The target is a gamma-glutamylcyclotransferase from Effusibacillus.

Target sequence: MNSVFVYGTLRPGQRYHKLIEAYVKHSVSATLSGRLYHLPEGYPALVLASDQSHGKRNGPVRGELLYFSEIAQVLPILDELEDYYSPNDPRNLYERVNVSVVTVRGHSASCMVYLFTPDKLPELERRAVHIPNGDWVQWITANSRLIDP

Starting binder: SEALRRDIQHLADVTAILFEIVAMKRARPPGYAQPPQPPPEIEDFPAEDALIESIAARVRRRLRGEEDDQ

The two are predicted to dock like this:
Amino acid sequence: MNSVFVYGTLRPGQRYHKLIEAYVKHSVSATLSGRLYHLPEGYPALVLASDQSHGKRNGPVRGELLYFSEIAQVLPILDELEDYYSPNDPRNLYERVNVSVVTVRGHSASCMVYLFTPDKLPELERRAVHIPNGDWVQWITANSRLIDP
Amino acid sequence: SEALRRDIQHLADVTAILFEIVAMKRARPPGYAQPPQPPPEIEDFPAEDALIESIAARVRRRLRGEEDDQ
């Protein structure tokens, strides 16, 4: 598996994409079913709604599926950025998991993604802004214009 | 020399991003924290150290004339 779904600061054209852009062979627009939030720290958090999400539902989260030439060199960079140490480590801010996304052509594709850790979900709900349309880049663009005319 | 300029700019961009990431992590709430850390150095980010060194090595080769412009 040599692909990662990105939905925020790592998307093409976004602040941190340059960390990995030299390794990107190509990208494809895609969606992942989940819930997307904006954290006050300036980056997004993605969770997959579980059976405990009363009145909260997954929706399409927009992003890109990035295919890498040398995934073994990319993953350590992303793990450092996302504070992912090892599976289910209590220090993890994000968990790196395998998921299926739907590409713009409608095909299902397996990839990795960084999800916000589930045991921090109650704090997330208090601090973060839910992004109902699932597009973090569109959301920050729209809110930047409203905040700073 | 255009390829050299691109590589130097890439190195500068990555370095600036690493400084921003360290600042961001130092501002995170307790419970997510690693121990407080000094300003970023290449060895503090092992994977990013390798990326920085790879770009720097390409810049050094171009300066010595050992690599063609792209």

Every structure here is computed, and so is every verdict on whether binding rises, falls or holds; nothing is measured.

## Step 1: His10 and Tyr32

We begin with two replacements in the binder, His10 to Tyr and Tyr32 to Leu. His10, in the first helix, hydrogen-bonds to the backbone of target Lys18, while Tyr32, in the loop, rests on target Leu93 and Lys120. The pair weakens predicted binding, so we drop it. The model cannot place this variant reliably, and either replacement could be responsible.

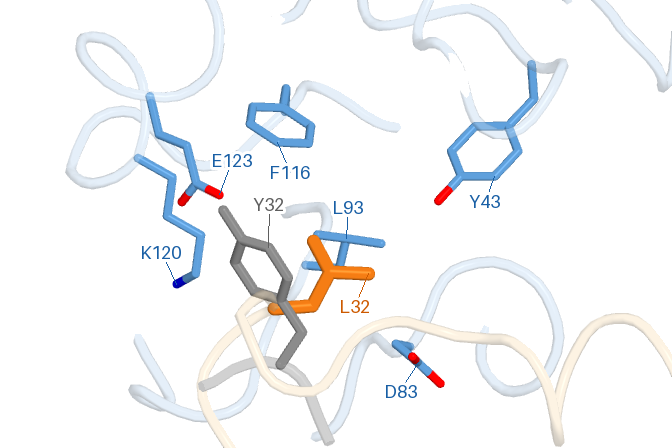
Tyr32 to Leu, overlaid on the earlier pose near target Leu93 and Lys120, with the old side chain gray, the new orange and target residues blue. Throughout, dashed lines are the polar contacts of just the one model drawn; the text follows the consensus of the predictions, so the two can differ.

## Step 2: Val14

Next is Val14 to Gln, where the first helix just grazes target Lys18 and Leu19. For this variant, the computed strength of binding shrinks, and we keep valine. No dependable pose emerges; perhaps a longer, polar side chain fits poorly beside the leucine.

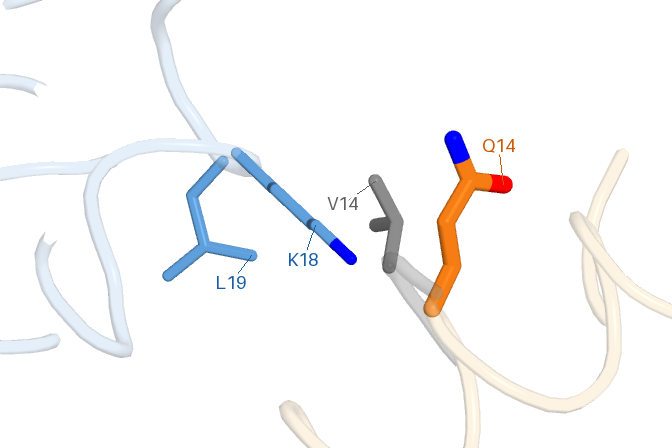
Val14 to Gln beside target Lys18 and Leu19.

## Step 3: Glu20

Along the same helix, Glu20 forms a salt bridge with target Arg15. Introduce Glu20 to Arg and what you get is a predicted decline in binding. The pose is uncertain, but an attraction has probably become a repulsion. Glutamate stays.

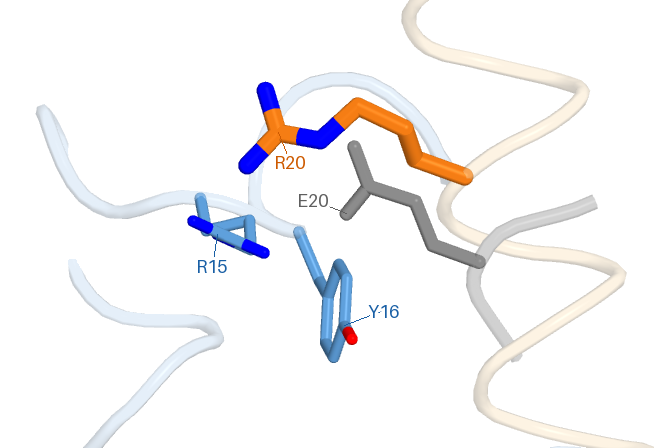
Glu20 to Arg, overlaid on the earlier pose near target Arg15 and Tyr16.

## Step 4: Ile21 and Lys25

Now take Ile21 to Ser with Lys25 to His, both in the first helix. Ile21 lies against target Tyr16 and Leu81; Lys25 bonds to the target's Glu80 backbone and pairs with its Asp83. The modelled interface is plausibly less stable, so both are dropped. There is no trustworthy pose, though serine offers little hydrophobic surface and histidine lacks lysine's reach and dependable charge.

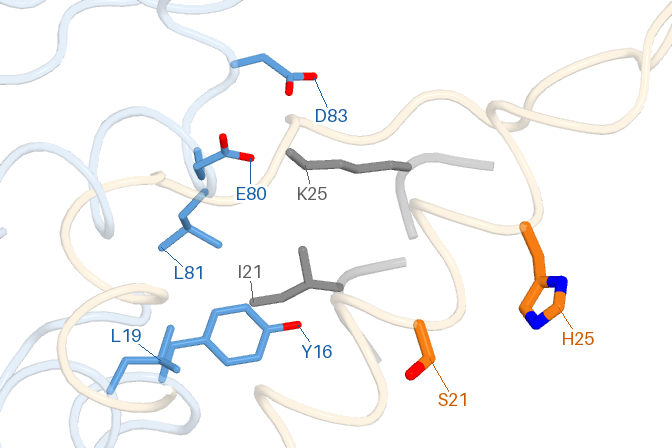
Ile21 to Ser and Lys25 to His, overlaid on the earlier pose near target Tyr16, Leu81 and Asp83.

## Step 5: Gln34

In the loop, Gln34 hydrogen-bonds to target Tyr85. Gln34 to His greatly improves predicted binding, giving a new best design so far. The residue now makes a backbone-to-backbone hydrogen bond with target Arg91. That bond needs no particular side chain, so the gain may come from the loop settling differently without glutamine.

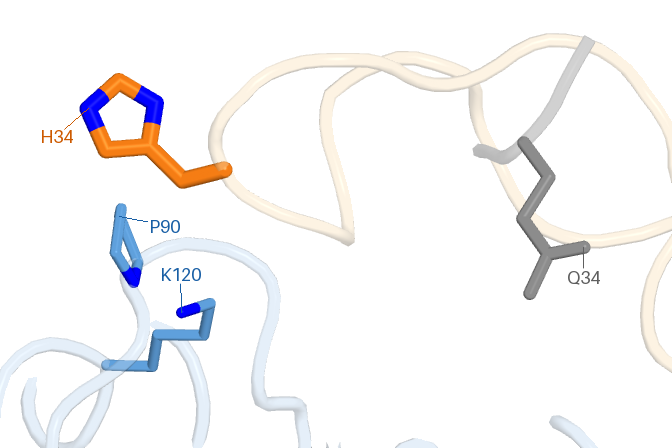
Gln34 to His near target Pro90 and Lys120, with the old binder overlaid on the new pose.

## Step 6: Tyr32 and Ala33

Staying in the loop, we try Tyr32 to Phe and Ala33 to Lys. Tyr32 now sits against target Leu39, Leu93, Phe116 and Arg127, and Ala33 brushes target Arg91 and Lys120. For this variant, the predicted strength of binding grows, and we carry both forward.

Phe32 keeps the tyrosine's partners and adds target Glu123, while Lys33 forms a salt bridge with target Asp83. A ring without a hydroxyl may suit this largely hydrophobic patch, but this step cannot divide the credit.

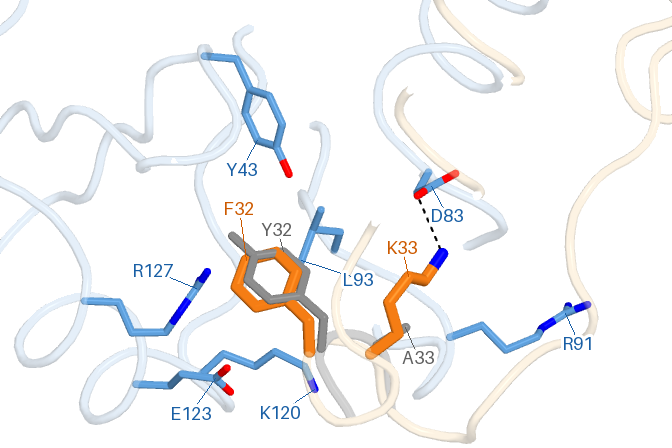
Tyr32 to Phe and Ala33 to Lys among target Asp83, Leu93, Glu123 and Arg127.

## Step 7: His10

His10 still bonds to the backbone of target Lys18. Introduce His10 to Tyr alone and what you get is a steep decline in predicted binding. The pose is unreliable; the larger ring likely cannot reproduce histidine's hydrogen-bond geometry. Histidine stays.

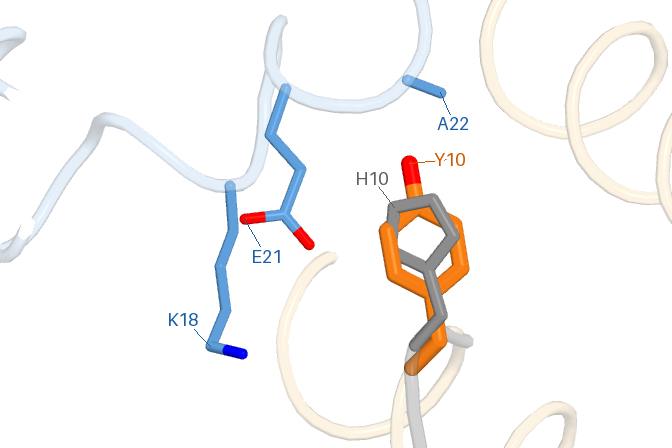
His10 to Tyr near target Lys18, Glu21 and Ala22.

## Step 8: Glu48

In the second helix, Glu48 sits close to the like charge of target Glu80. The modelled interface after Glu48 to Ile is plausibly more stable, and this becomes the best design so far.

Ile48 makes a backbone hydrogen bond to Glu80, and binder Phe45 and Ala47 also settle against that residue, although binder Gln37 loses a bond to target Tyr85. Removing the repulsion probably lets this region close in.

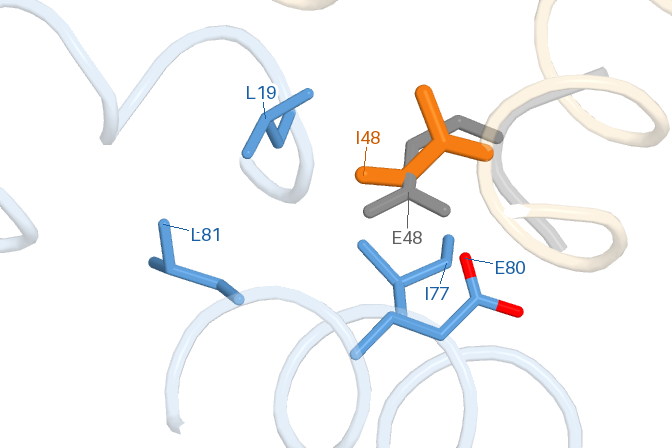
Glu48 to Ile near target Ile77, Glu80 and Leu81.

## Step 9: Ile17 and Gln37

We combine Ile17 to Phe with Gln37 to Lys. Ile17, in the first helix, nestles among target Arg15, Tyr16, Lys18 and Leu19; Gln37, in the loop, leans on target Arg91. The pair weakens computed binding and is set aside.

Phe17 keeps the same neighbors, but Lys37 finds no steady partner, and other contacts reshuffle. The ring may be too bulky, or Arg91 may repel the lysine.

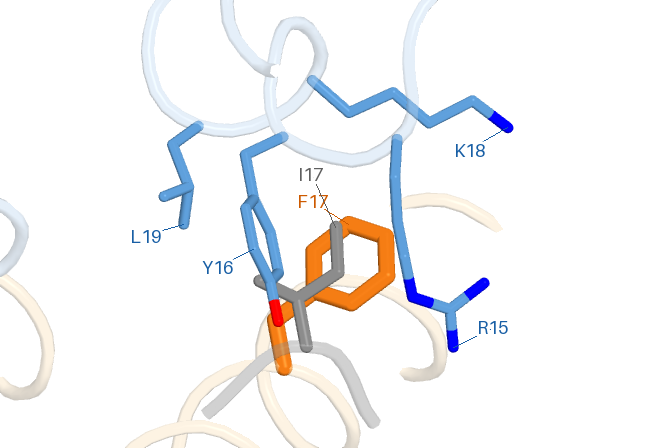
Ile17 to Phe among target Arg15, Tyr16, Lys18 and Leu19.

## Step 10: His34

In the current model, the loop's His34 only skims target Pro90, Arg91 and Lys120. For the His34 to Ala variant, the predicted strength of binding persists. Alanine still skims Pro90 and Lys120, so the histidine ring seems dispensable. With nothing gained, we keep histidine.

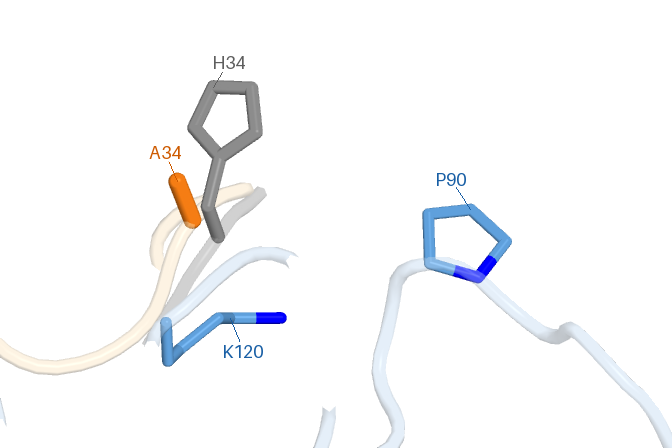
His34 to Ala near target Pro90 and Lys120.

## Step 11: Ala47 and Leu51

In the second helix, Ala47 touches target Pro76, Ile77 and Glu80, and Leu51 touches target Leu19 and Ile77. Introduce Ala47 to Leu with Leu51 to Val and what you get is a decline in modelled binding, so neither is kept.

Leu47 finds no additional partners, and Val51 falls short of Leu19. Lost reach at one position or crowding at the other could explain it.

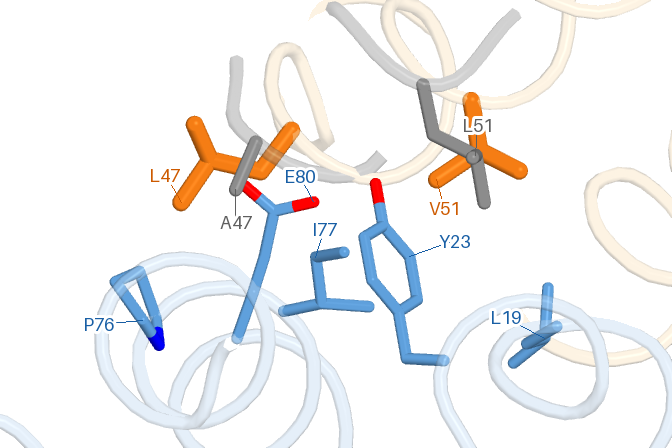
Ala47 to Leu and Leu51 to Val near target Leu19, Pro76, Ile77 and Glu80.

## Step 12: Ile21 and His34

Here we pair Ile21 to Val, against target Tyr16 and Leu81, with His34 to Trp, at the loosely contacting loop position. The predicted interface is plausibly as stable as before, and we adopt neither. Val21 keeps both partners, and Trp34 reaches target Leu93 and Lys120. Binder Pro29 and Phe32 each lose a contact, which may offset any gain.

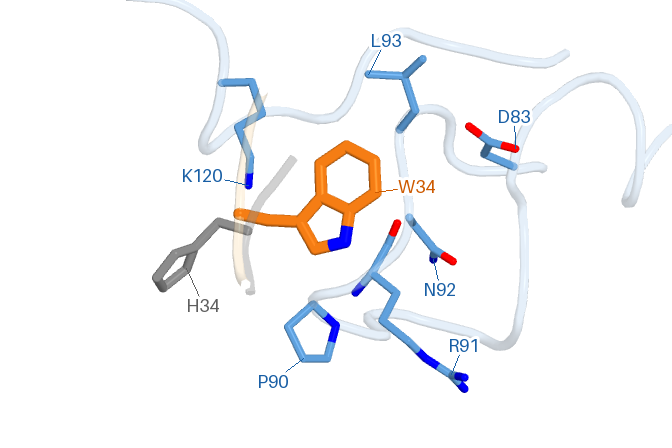
His34 to Trp near target Arg91, Leu93 and Lys120.

## Step 13: Gln37

Back in the loop, Gln37 leans on target Arg91. Gln37 to Met has essentially no effect on predicted binding, so glutamine stays. Methionine makes the same contact, suggesting that the amide is not needed.

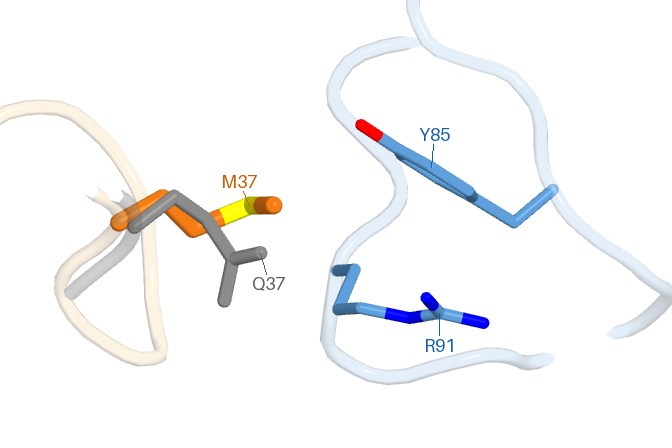
Gln37 to Met near target Tyr85 and Arg91.

## Step 14: Leu51

Now comes Leu51 to Tyr, where the second helix meets target Leu19 and Ile77. For this variant, the computed strength of binding persists, and we retain leucine. Tyrosine keeps both partners and adds target Tyr23, but binder His10 and Lys25 each lose a hydrogen bond to the target's backbone, perhaps cancelling the benefit.

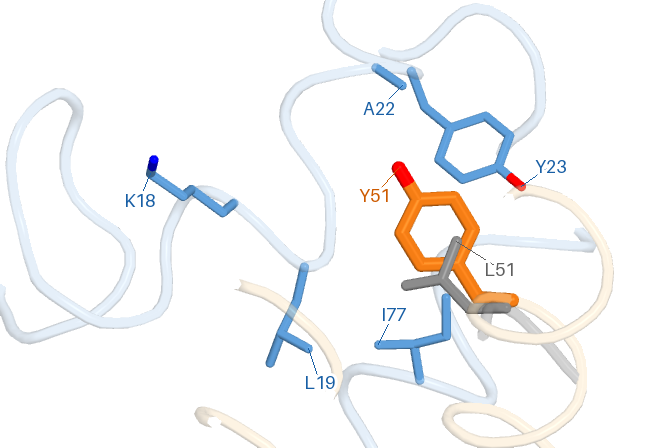
Leu51 to Tyr near target Leu19, Tyr23 and Ile77.

## Step 15: Ile17 and Glu20

In the first helix, Ile17 covers the target's Arg15, Tyr16, Lys18 and Leu19, and Glu20 pairs with that same arginine. Introduce Ile17 to Val with Glu20 to Leu and what you get is a sharp predicted decline in binding. We discard both. No convincing pose is found, and less hydrophobic bulk, the missing charge or both may be to blame.

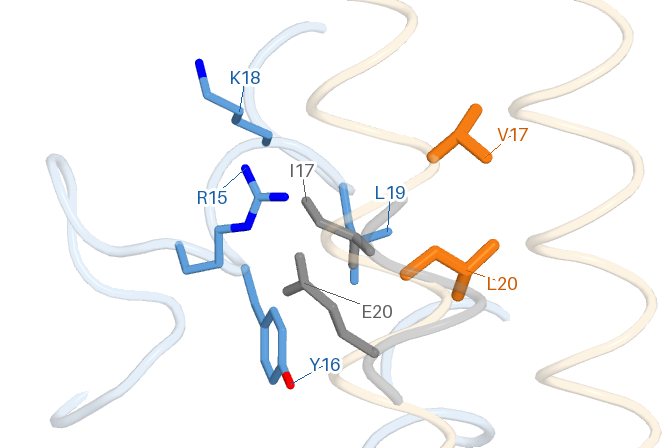
Ile17 to Val and Glu20 to Leu, overlaid on the earlier pose near target Arg15, Tyr16 and Leu19.

## Step 16: Ile21

We return to Ile21, between target Tyr16 and Leu81. The modelled interface after Ile21 to Met is plausibly as stable as before, so isoleucine remains. Methionine holds Leu81 but lets go of Tyr16; apparently the exact hydrophobic shape matters little.

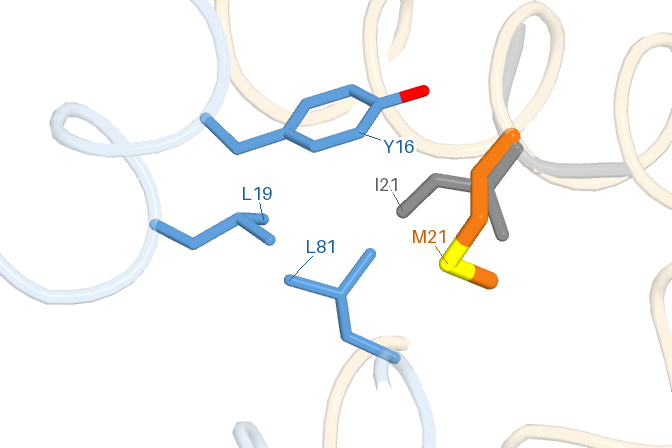
Ile21 to Met near target Tyr16, Leu19 and Leu81.

## Step 17: Lys33

The loop's Lys33 forms a salt bridge with target Asp83. Lys33 to Asn has no real effect on predicted binding, and we keep lysine. Asparagine makes no lasting contact, so the bridge seems expendable, perhaps because binder Lys25 and Arg28 already engage Asp83. This hints that Phe32 supplied the gain in step 6.

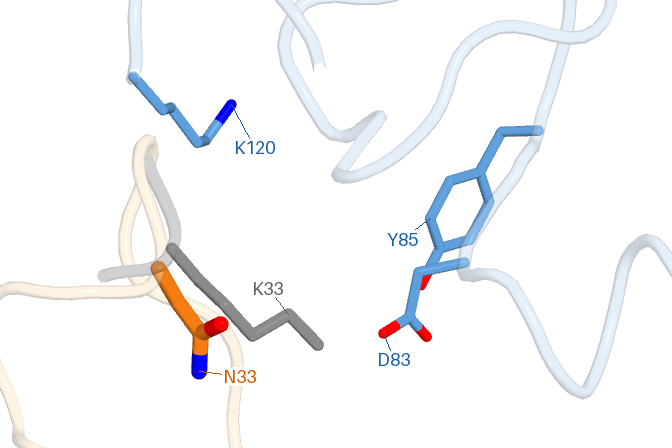
Lys33 to Asn near target Asp83, Tyr85 and Lys120.

## Step 18: Lys25

Consider Lys25 to Val, in the first helix. The lysine bonds to the backbone of target Glu80 and Leu81 and pairs with target Asp83. For this variant, the predicted strength of binding shrinks drastically, so lysine stays. The pose is uncertain, but short, uncharged valine can make none of those side-chain bonds, which likely explains the loss.

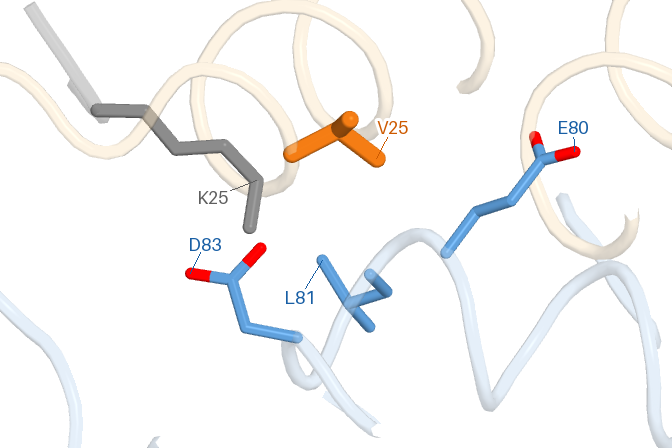
Lys25 to Val, overlaid on the earlier pose near target Glu80, Leu81 and Asp83.

## What this target wants

The best design overall comes from step 8 and carries Tyr32 to Phe, Ala33 to Lys, Gln34 to His and Glu48 to Ile. It is predicted to bind far better than the start, with a confidently modelled interface.

Final binder: SEALRRDIQHLADVTAILFEIVAMKRARPPGFKHPPQPPPEIEDFPAIDALIESIAARVRRRLRGEEDDQ

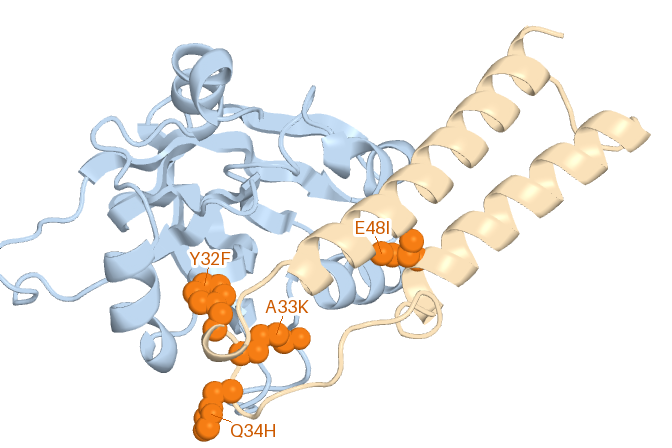
The whole final complex, with the target pale blue, the binder pale orange and the changed side chains as orange spheres.

Along the binder's first helix, the predictions favor histidine at 10 for the target's Lys18 backbone, an acid at 20 for its Arg15, and lysine at 25 for its Asp83 and nearby backbone. They also favor medium-sized hydrophobic residues at 17 and 21, against target Tyr16, Leu19 and Leu81, with some freedom of shape at 21.

In the loop, they favor an aromatic ring at 32, against target Leu39, Leu93 and Phe116. Position 34 does better with histidine than glutamine, and alanine serves about as well; position 33 tolerates asparagine, and 37 methionine. In the second helix, they favor uncharged isoleucine at 48 and enough length at 51 to reach target Leu19, although that last inference rests partly on a paired replacement.

The predictions argue against placing like charges beside target Arg15 or Glu80, against tyrosine at binder position 10 or glutamine at 14, and against giving up the binder's Lys25.